The target is a DUF1902 domain-containing protein from a Poribacteria bacterium: MEVENPKFKRKLFHLDVLIEKQTDCYTAHCLQLDLVTDGDTKADAEAMIVDAISEQITFAIENNLMDHLFQPAPPAEWRKLLYSNHTKKVTLDSEI

The starting design is a 91-residue minibinder: MKKIEILIEIVKEEKIILRKLIKLLRKMFEEIKKLKEIISSIPPDDPDYKELKKILSELKLEAFILQKPIYYLRQRISSYEEEIEEMEEEQ

Modelled complex:
């Protein structure tokens, strides 16, 4: 799921984000981490989830907590990736 | 009150709780970002630098830990929704 760049000691994370319109906001749901943020607009929610993913991954690496980082969202959310037109693939380059 | 009606009400209330937890987590990430910016703007020998770094570390840990109850709550809601759907199909 991820490829290390051995020359720079970096990890690349390929994550799936499901964006959904709610009554009063947009939510962004990272399915590998079961991490959700929201925003007033789609762009706000997207920006916030990218920041949140980066922070959680960085924290887990720095504190040797990677075993606690990956918590997959419920199957119903994963099924939405197959049929939803509001999804985003996120690739993060994490450096310690 | 029928079991299905009880489960529907439980799911309704648990979604309200989940929504509040998601908003709290978002605010924690916003505060983490703000604190990182403040720390980056002061010299490392500033008397506040070490204390602010400690506060930042505590916020990061708390945000990371909060993901567990959020995860379990979302899993339980999903399980109840499946149970409700099964009950409705048996009608």
């Amino acid at each position: 799921m991820e490829v290390e760049n051995p020359k720079f000691k970096r990890k690349l994370f390929h994550l799936d984000v499901l964006i959904e319109k709610q009554t009063d906001c947009y939510t962004a749901h990272c399915l590998q981490l079961d991490l959700v943020t929201d925003g007033d607009t789609k762009a706000d929610a997207e920006a916030m989830i990218v920041d949140a993913i980066s922070e959680q991954i960085t924290f887990a690496i720095e504190n040797n907590l990677m075993d606690h980082l990956f918590q997959p969202a419920p199957p119903a959310e994963w099924r939405k990736l197959l049929y939803s037109n509001h999804t985003k693939k996120v690739t993060l380059d994490s450096e310690i | 009150m029928k079991k299905i009606e009880i489960l529907i009400e439980i799911v309704k209330e648990e979604k309200i709780i989940l929504r509040k937890l998601i908003k709290l987590l978002r605010k924690m990430f916003e505060e983490i970002k703000k604190l990182k910016e403040i720390i980056s703007s002061i010299p490392p020998d500033d008397p506040d630098y070490k204390e602010l770094k400690k506060i930042l570390s505590e916020l990061k840990l708390e945000a990371f830990i909060l993901q567990k109850p959020i995860y379990y709550l979302r899993q339980r809601i999903s399980s109840y929704e499946e149970e409700i759907e099964e009950m409705e199909e048996e009608q």

Two binder helices cover the site. Helix 1 crosses the target's strand residues Leu35 to Asp38 and a helical face bearing Met48, Asp51 and Glu55. Helix 2 meets a hydrophobic patch around target Phe59, then Asp34 and the loop from Gln71 to Pro74.

All structures and outcomes here are computed, not measured. Substitutions are always in the binder, and the partners a binder residue touches are always the target's.

## Mutant 1: Both helices

Ile22 touches Val36, Phe29 lies against Leu35, Ala52, Glu55 and Gln56, Ala63 grazes Gln56, and Tyr71 meets Asp34 and Gln71. Keep, cut or indifferent: Ile22Leu/Phe29Leu/Ala63Asn/Tyr71Arg?

Prediction: Cut; modelled binding worsens. Arg71 gains a salt bridge to Asp34, but Leu29 loses Leu35 and Gln56, and Lys60 trades its Glu55 bridge for Glu62. No single substitution can be blamed.

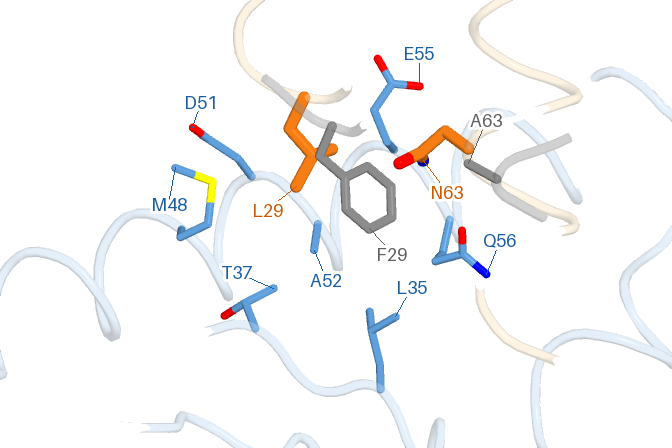
Phe29Leu and Ala63Asn (old side chains gray, new orange) near target Leu35, Glu55 and Gln56 (blue). These views use one predicted model apiece and draw its polar contacts as dashes; the text counts only contacts that most of the models share.

## Mutant 2: Along helix 2

Leu61 touches Phe59, Gln67 and Arg74 hydrogen-bond to Asp34's backbone, and Gln75 to Pro72's. Is binding weaker or stronger with Leu61Ile/Gln67Val/Arg74Lys/Gln75Leu?

Prediction: Much weaker, with no reliable pose. Valine and leucine side chains cannot make those hydrogen bonds, which may contribute.

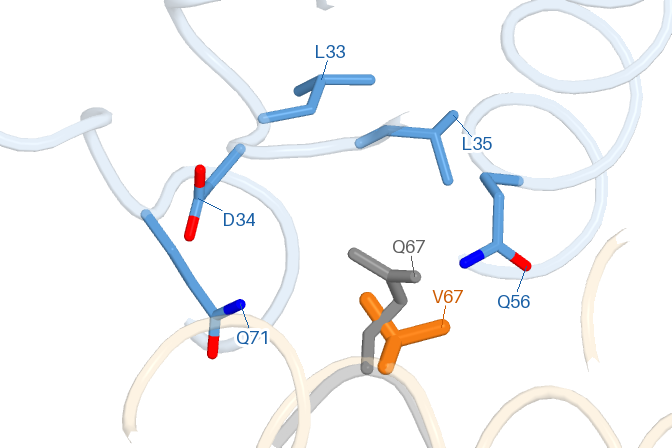
Gln67Val overlaid on the earlier pose, near target Asp34 and Leu35.

## Mutant 3: Arginines and rings

Arg26 pairs with Asp38, Gln67 and Arg74 engage Asp34, and Phe64 sits against the Phe59 patch. Does Arg26Leu/Phe64Thr/Gln67Tyr/Arg74Ser lose affinity?

Prediction: Yes, expected affinity plunges, and no dependable pose emerges. Removing two salt bridges and a well-packed ring together is probably too much.

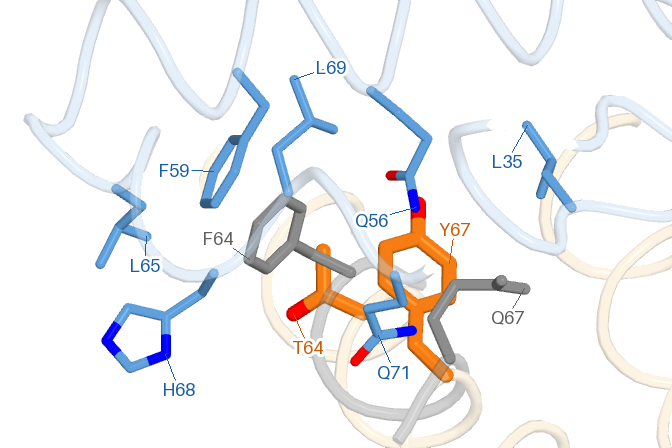
Gln67Tyr and Phe64Thr overlaid on the earlier pose, near target Leu35 and Phe59.

## Mutant 4: Histidine at 71

Tyr71 rests against Asp34 and Gln71. Would switching to Tyr71His improve our hit?

Prediction: Yes, an improvement, and it becomes the current lead. His71 keeps both contacts and adds a hydrogen bond to Asp34. That apparently outweighs losing the links from Arg19 to Asp38 and Gln75 to Pro72.

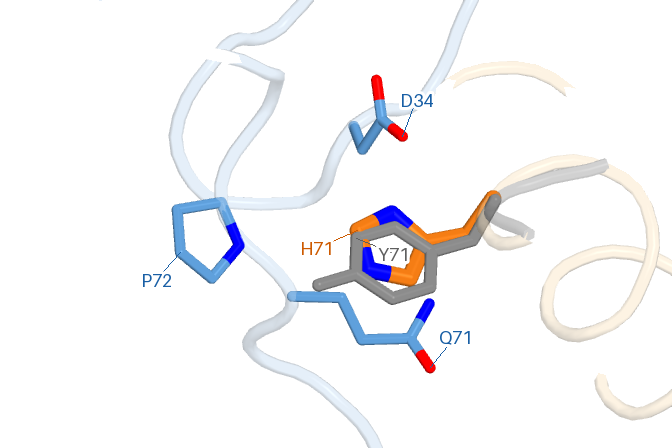
Tyr71His beside target Asp34, Gln71 and Pro72.

## Mutant 5: Larger rings

Leu61 and Phe64 touch Phe59, while Gln67 and His71 hydrogen-bond to Asp34. Does Leu61Met/Phe64Trp/Gln67Asn/His71Tyr damage the interface?

Prediction: Yes, binding likely suffers. Trp64 additionally reaches Gln56, but Asn67, Tyr71 and the unchanged Arg74 all lack the lead's hydrogen bonds to Asp34, a plausible cost.

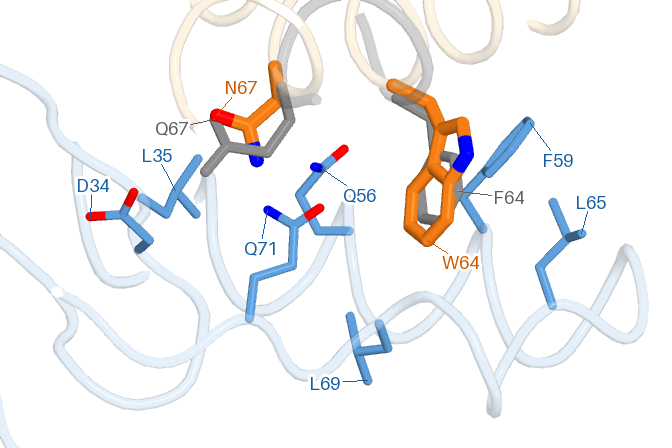
Phe64Trp and Gln67Asn near target Asp34, Gln56 and Phe59.

## Mutant 6: Threonine at 30

Glu30 leans on Met48. True or false: Glu30Thr costs some binding?

Prediction: False; computed binding is retained, and the lead stays. Thr30 only brushes Met48, suggesting this contact matters little.

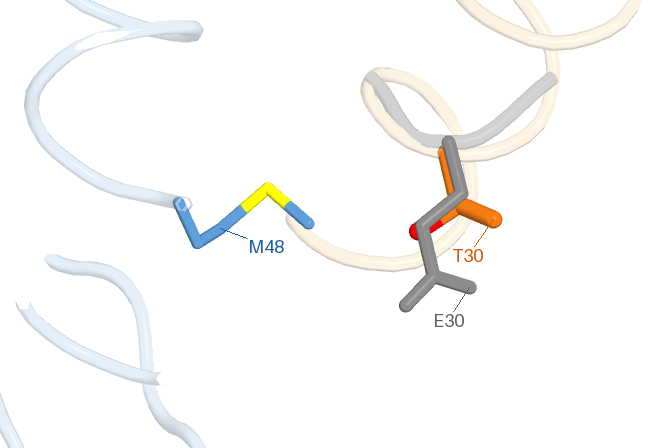
Glu30Thr beside target Met48.

## Mutant 7: Asparagine at 29

Phe29 nestles among Leu35, Ala52, Glu55 and Gln56. What is the call on Phe29Asn: keep, cut or indifferent?

Prediction: Cut; modelled binding worsens sharply. Asn29 merely grazes Ala52. A small polar amide probably cannot replace the ring's hydrophobic packing between the target's strand and helix.

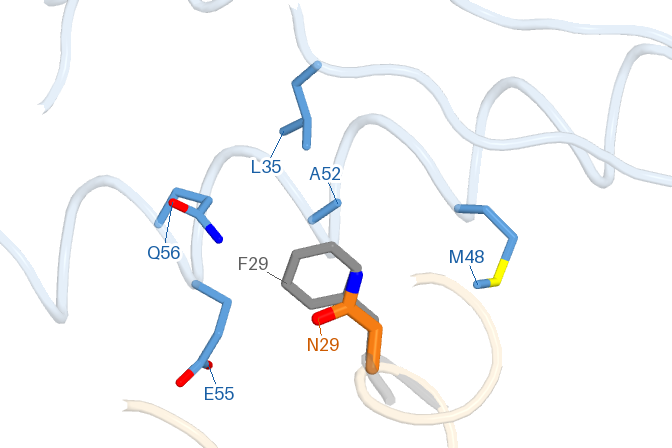
Phe29Asn among target Leu35, Ala52, Glu55 and Gln56.

## Mutant 8: The polar cluster

Gln67, His71 and Arg74 hydrogen-bond to Asp34, and Lys68 to Gln71. Weaker or stronger: the binder with Gln67Met/Lys68Thr/His71Leu/Arg74Lys?

Prediction: Far weaker, and its placement becomes uncertain. Changing four hydrogen-bonding residues at once likely dismantles this network.

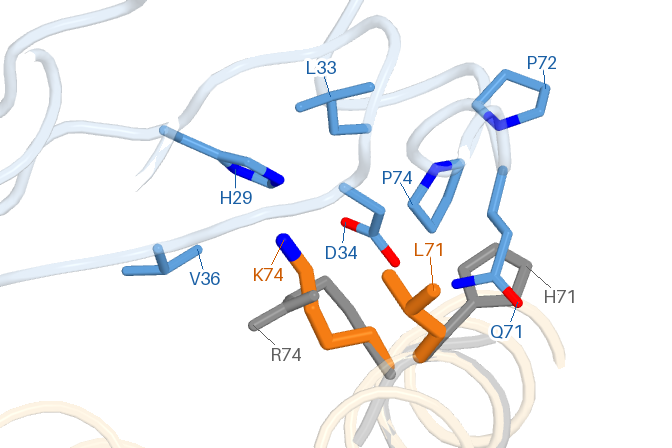
Arg74Lys and His71Leu overlaid on the earlier pose, near target Asp34 and Gln71.

## Mutant 9: Aspartate at 30

Glu30's only partner is Met48. Does Glu30Asp lose affinity?

Prediction: No, expected affinity is preserved, leaving the lead unchanged. Asp30 hardly reaches Met48, again suggesting a dispensable contact, while Arg19 regains its Asp38 bridge.

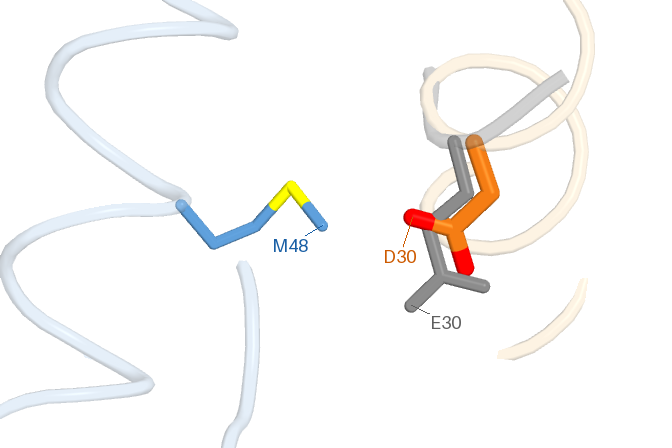
Glu30Asp beside target Met48.

## Mutant 10: Tyrosine at 60

Lys60 lies along Phe59 and forms a salt bridge with Glu55. Would Lys60Tyr improve on the current lead?

Prediction: No, a large setback. Tyr60 touches both partners but offers Glu55 only a neutral hydrogen bond. Phe29 and Ile32 also lose Glu55, and Lys33 its Asp51 bridge. This acidic face seems to prefer a flexible, positive side chain.

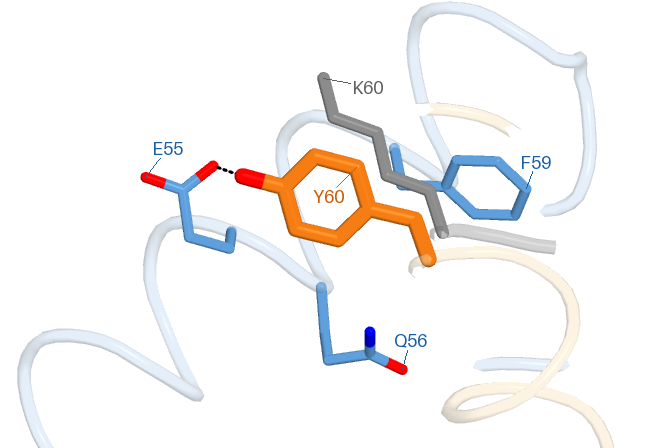
Lys60Tyr beside target Glu55, Gln56 and Phe59.

## Mutant 11: Arginine at 71

His71 hydrogen-bonds to Asp34 and touches Gln71. Does His71Arg harm the interface?

Prediction: Yes, binding likely suffers badly. Arg71 gains an Asp34 salt bridge and a bond to Leu33's backbone, yet Gln67 and Lys68 lose their hydrogen bonds to the target. The longer side chain may unsettle its neighbours.

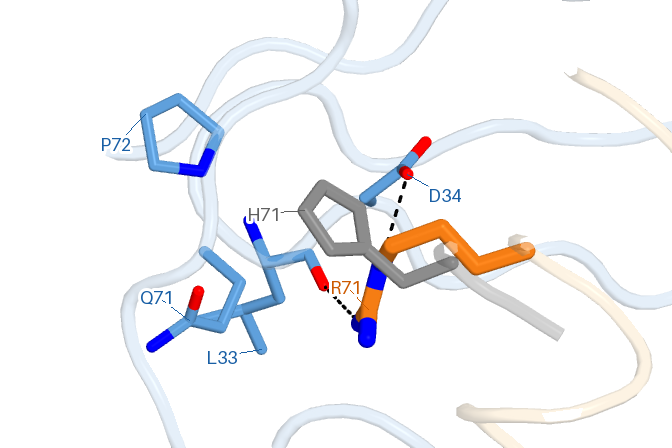
His71Arg beside target Leu33, Asp34 and Gln71.

## Mutant 12: Three bases and a ring

Arg19 skims Asp24, Phe29 contacts Leu35 and Ala52, Lys33 pairs with Asp51, and Lys60 with Glu55. True or false: Arg19Lys/Phe29Met/Lys33Ile/Lys60Ile sacrifices binding?

Prediction: True; computed binding falls steeply, without a trustworthy pose. Losing the ring and two charge pairs could explain it.

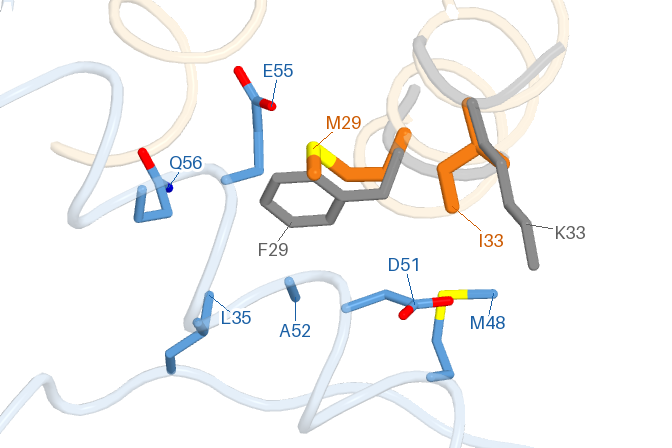
Phe29Met and Lys33Ile overlaid on the earlier pose, near target Leu35 and Asp51.

## Mutant 13: Two glutamates

Arg19 brushes Asp24, Lys33 pairs with Asp51, Phe64 covers the Phe59 patch, and Gln67 bonds to Asp34. Keep, cut or indifferent: Arg19Thr/Lys33Glu/Phe64Leu/Gln67Glu?

Prediction: Cut; modelled binding is far worse, with no settled pose. The target's aspartates may repel the new glutamates.

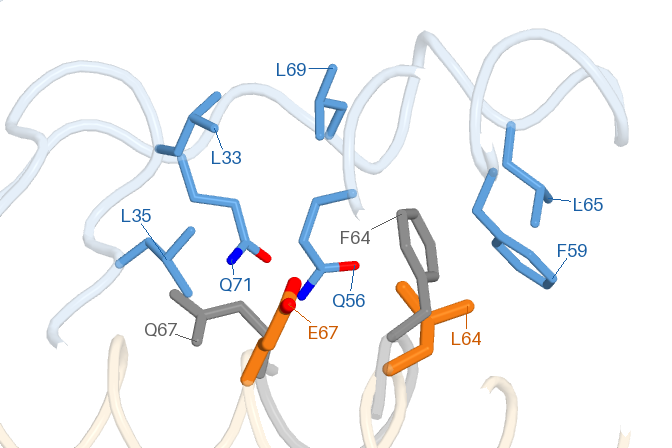
Phe64Leu and Gln67Glu overlaid on the earlier pose, near target Leu35 and Phe59.

## Mutant 14: Resizing side chains

Binder Asp48 has no steady partner, Phe64 meets Phe59, Ala60, Leu65, His68 and Leu69, and Gln67 and Arg74 engage Asp34. Weaker or stronger with Asp48Glu/Phe64Trp/Gln67Asn/Arg74Val?

Prediction: Stronger, and all four join the current lead. Trp64 adds Gln56, Val74 touches Asp34 and Pro74 without a salt bridge, Asn67 only skims the target, and Glu48 stays unengaged. Elsewhere, Ile22 gains Thr37 and Asp38. Broader packing may help, but mutant 5 also carries Phe64Trp/Gln67Asn, so the combination seems to matter.

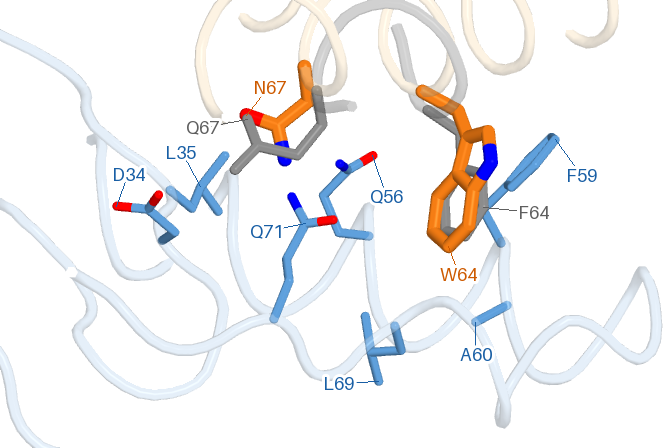
Phe64Trp and Gln67Asn near target Gln56, Phe59 and Leu69.

## Mutant 15: Late in helix 2

Leu61 touches Phe59, Val74 and Ser78 touch Pro74, and binder Arg76 has no regular partner. Does Leu61Met/Val74Arg/Arg76Glu/Ser78Ala lose affinity?

Prediction: Yes, expected affinity drops. Arg74 restores the Asp34 salt bridge, but Gln75 loses a hydrogen bond to that residue and Ile22 loses Thr37 and Asp38, perhaps outweighing it.

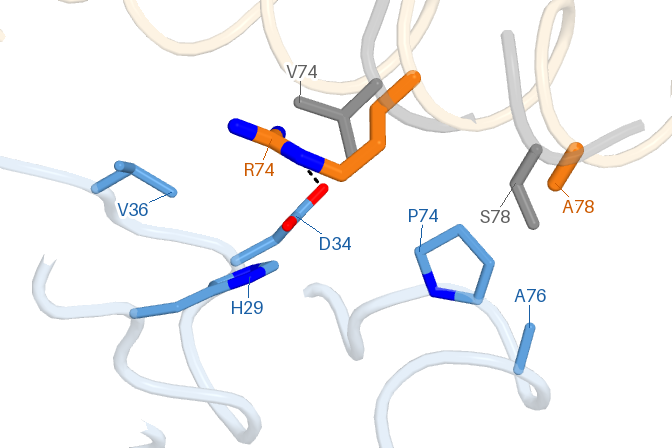
Val74Arg and Ser78Ala near target His29, Asp34 and Pro74.

## Mutant 16: Mostly helix 1

Arg26 pairs with Asp38 and Lys36 with Glu55, Phe29 rests on Leu35 and Ala52, and Asn67 grazes Asp34. Would Arg26His/Phe29Leu/Lys36Asn/Asn67Asp make a better lead?

Prediction: No, a major setback, with no convincing pose. Removing positive charges and adding an acid probably suits this acidic site poorly, and the lost ring may contribute.

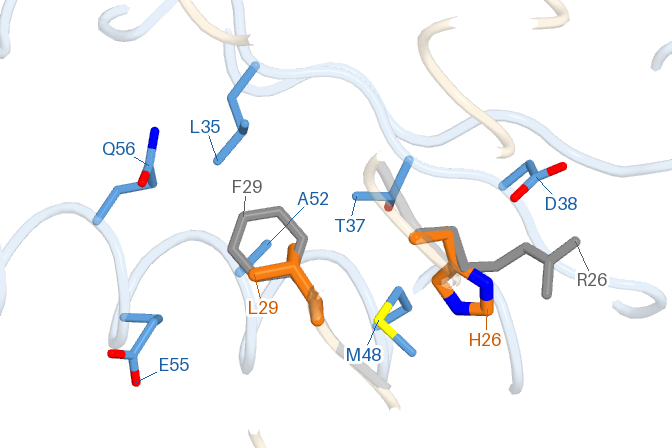
Phe29Leu and Arg26His overlaid on the earlier pose, near target Asp38 and Ala52.

## Mutant 17: Glutamine at 61

Leu61 contacts only Phe59. Does Leu61Gln damage the interface?

Prediction: No, binding likely holds, and the lead stands. Gln61 still touches Phe59, so a hydrophobic residue seems optional here.

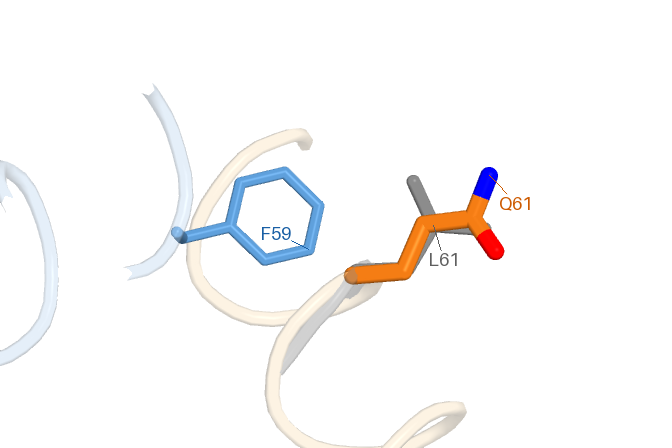
Leu61Gln beside target Phe59.

## Mutant 18: Valine at 22

Ile22 lies over Val36, Thr37 and Asp38. True or false: Ile22Val gives up some binding?

Prediction: False; computed binding is retained, though the substitution is not carried forward. Val22 keeps all these partners, so the extra carbon appears unnecessary.

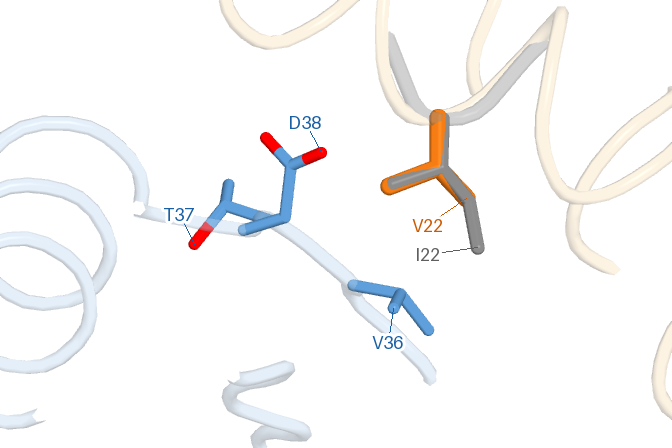
Ile22Val beside target Val36, Thr37 and Asp38.

## What this target wants

The best design is mutant 14, carrying Asp48Glu/Phe64Trp/Gln67Asn/Tyr71His/Arg74Val. Its interface is confidently modelled, and it is predicted to bind far better than the start: MKKIEILIEIVKEEKIILRKLIKLLRKMFEEIKKLKEIISSIPPDDPEYKELKKILSELKLEAWILNKPIHYLVQRISSYEEEIEEMEEEQ

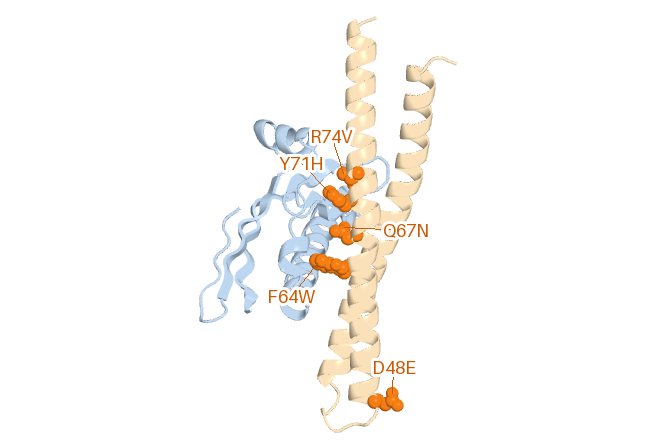
The final complex, with the target pale blue, the binder pale orange and substituted side chains as orange spheres.

The predictions favor two aromatic anchors on the binder: phenylalanine at 29, between target Leu35 and Ala52, and a large ring at 64 on the target's Phe59 patch, although 64 never changes alone. They also favor positive residues facing the target's acids, most clearly binder Lys60 and probably Arg26, Lys33 and Lys36. At binder position 71, a compact histidine that hydrogen-bonds to target Asp34 is preferred over tyrosine or arginine.

Binder positions 22, 30 and 61 tolerate the single substitutions tried. The predictions argue against a small polar residue at 29, tyrosine at 60, new acids facing target aspartates, and replacing helix 2's polar cluster wholesale. An added salt bridge is no guarantee of better predicted binding when neighbouring contacts give way.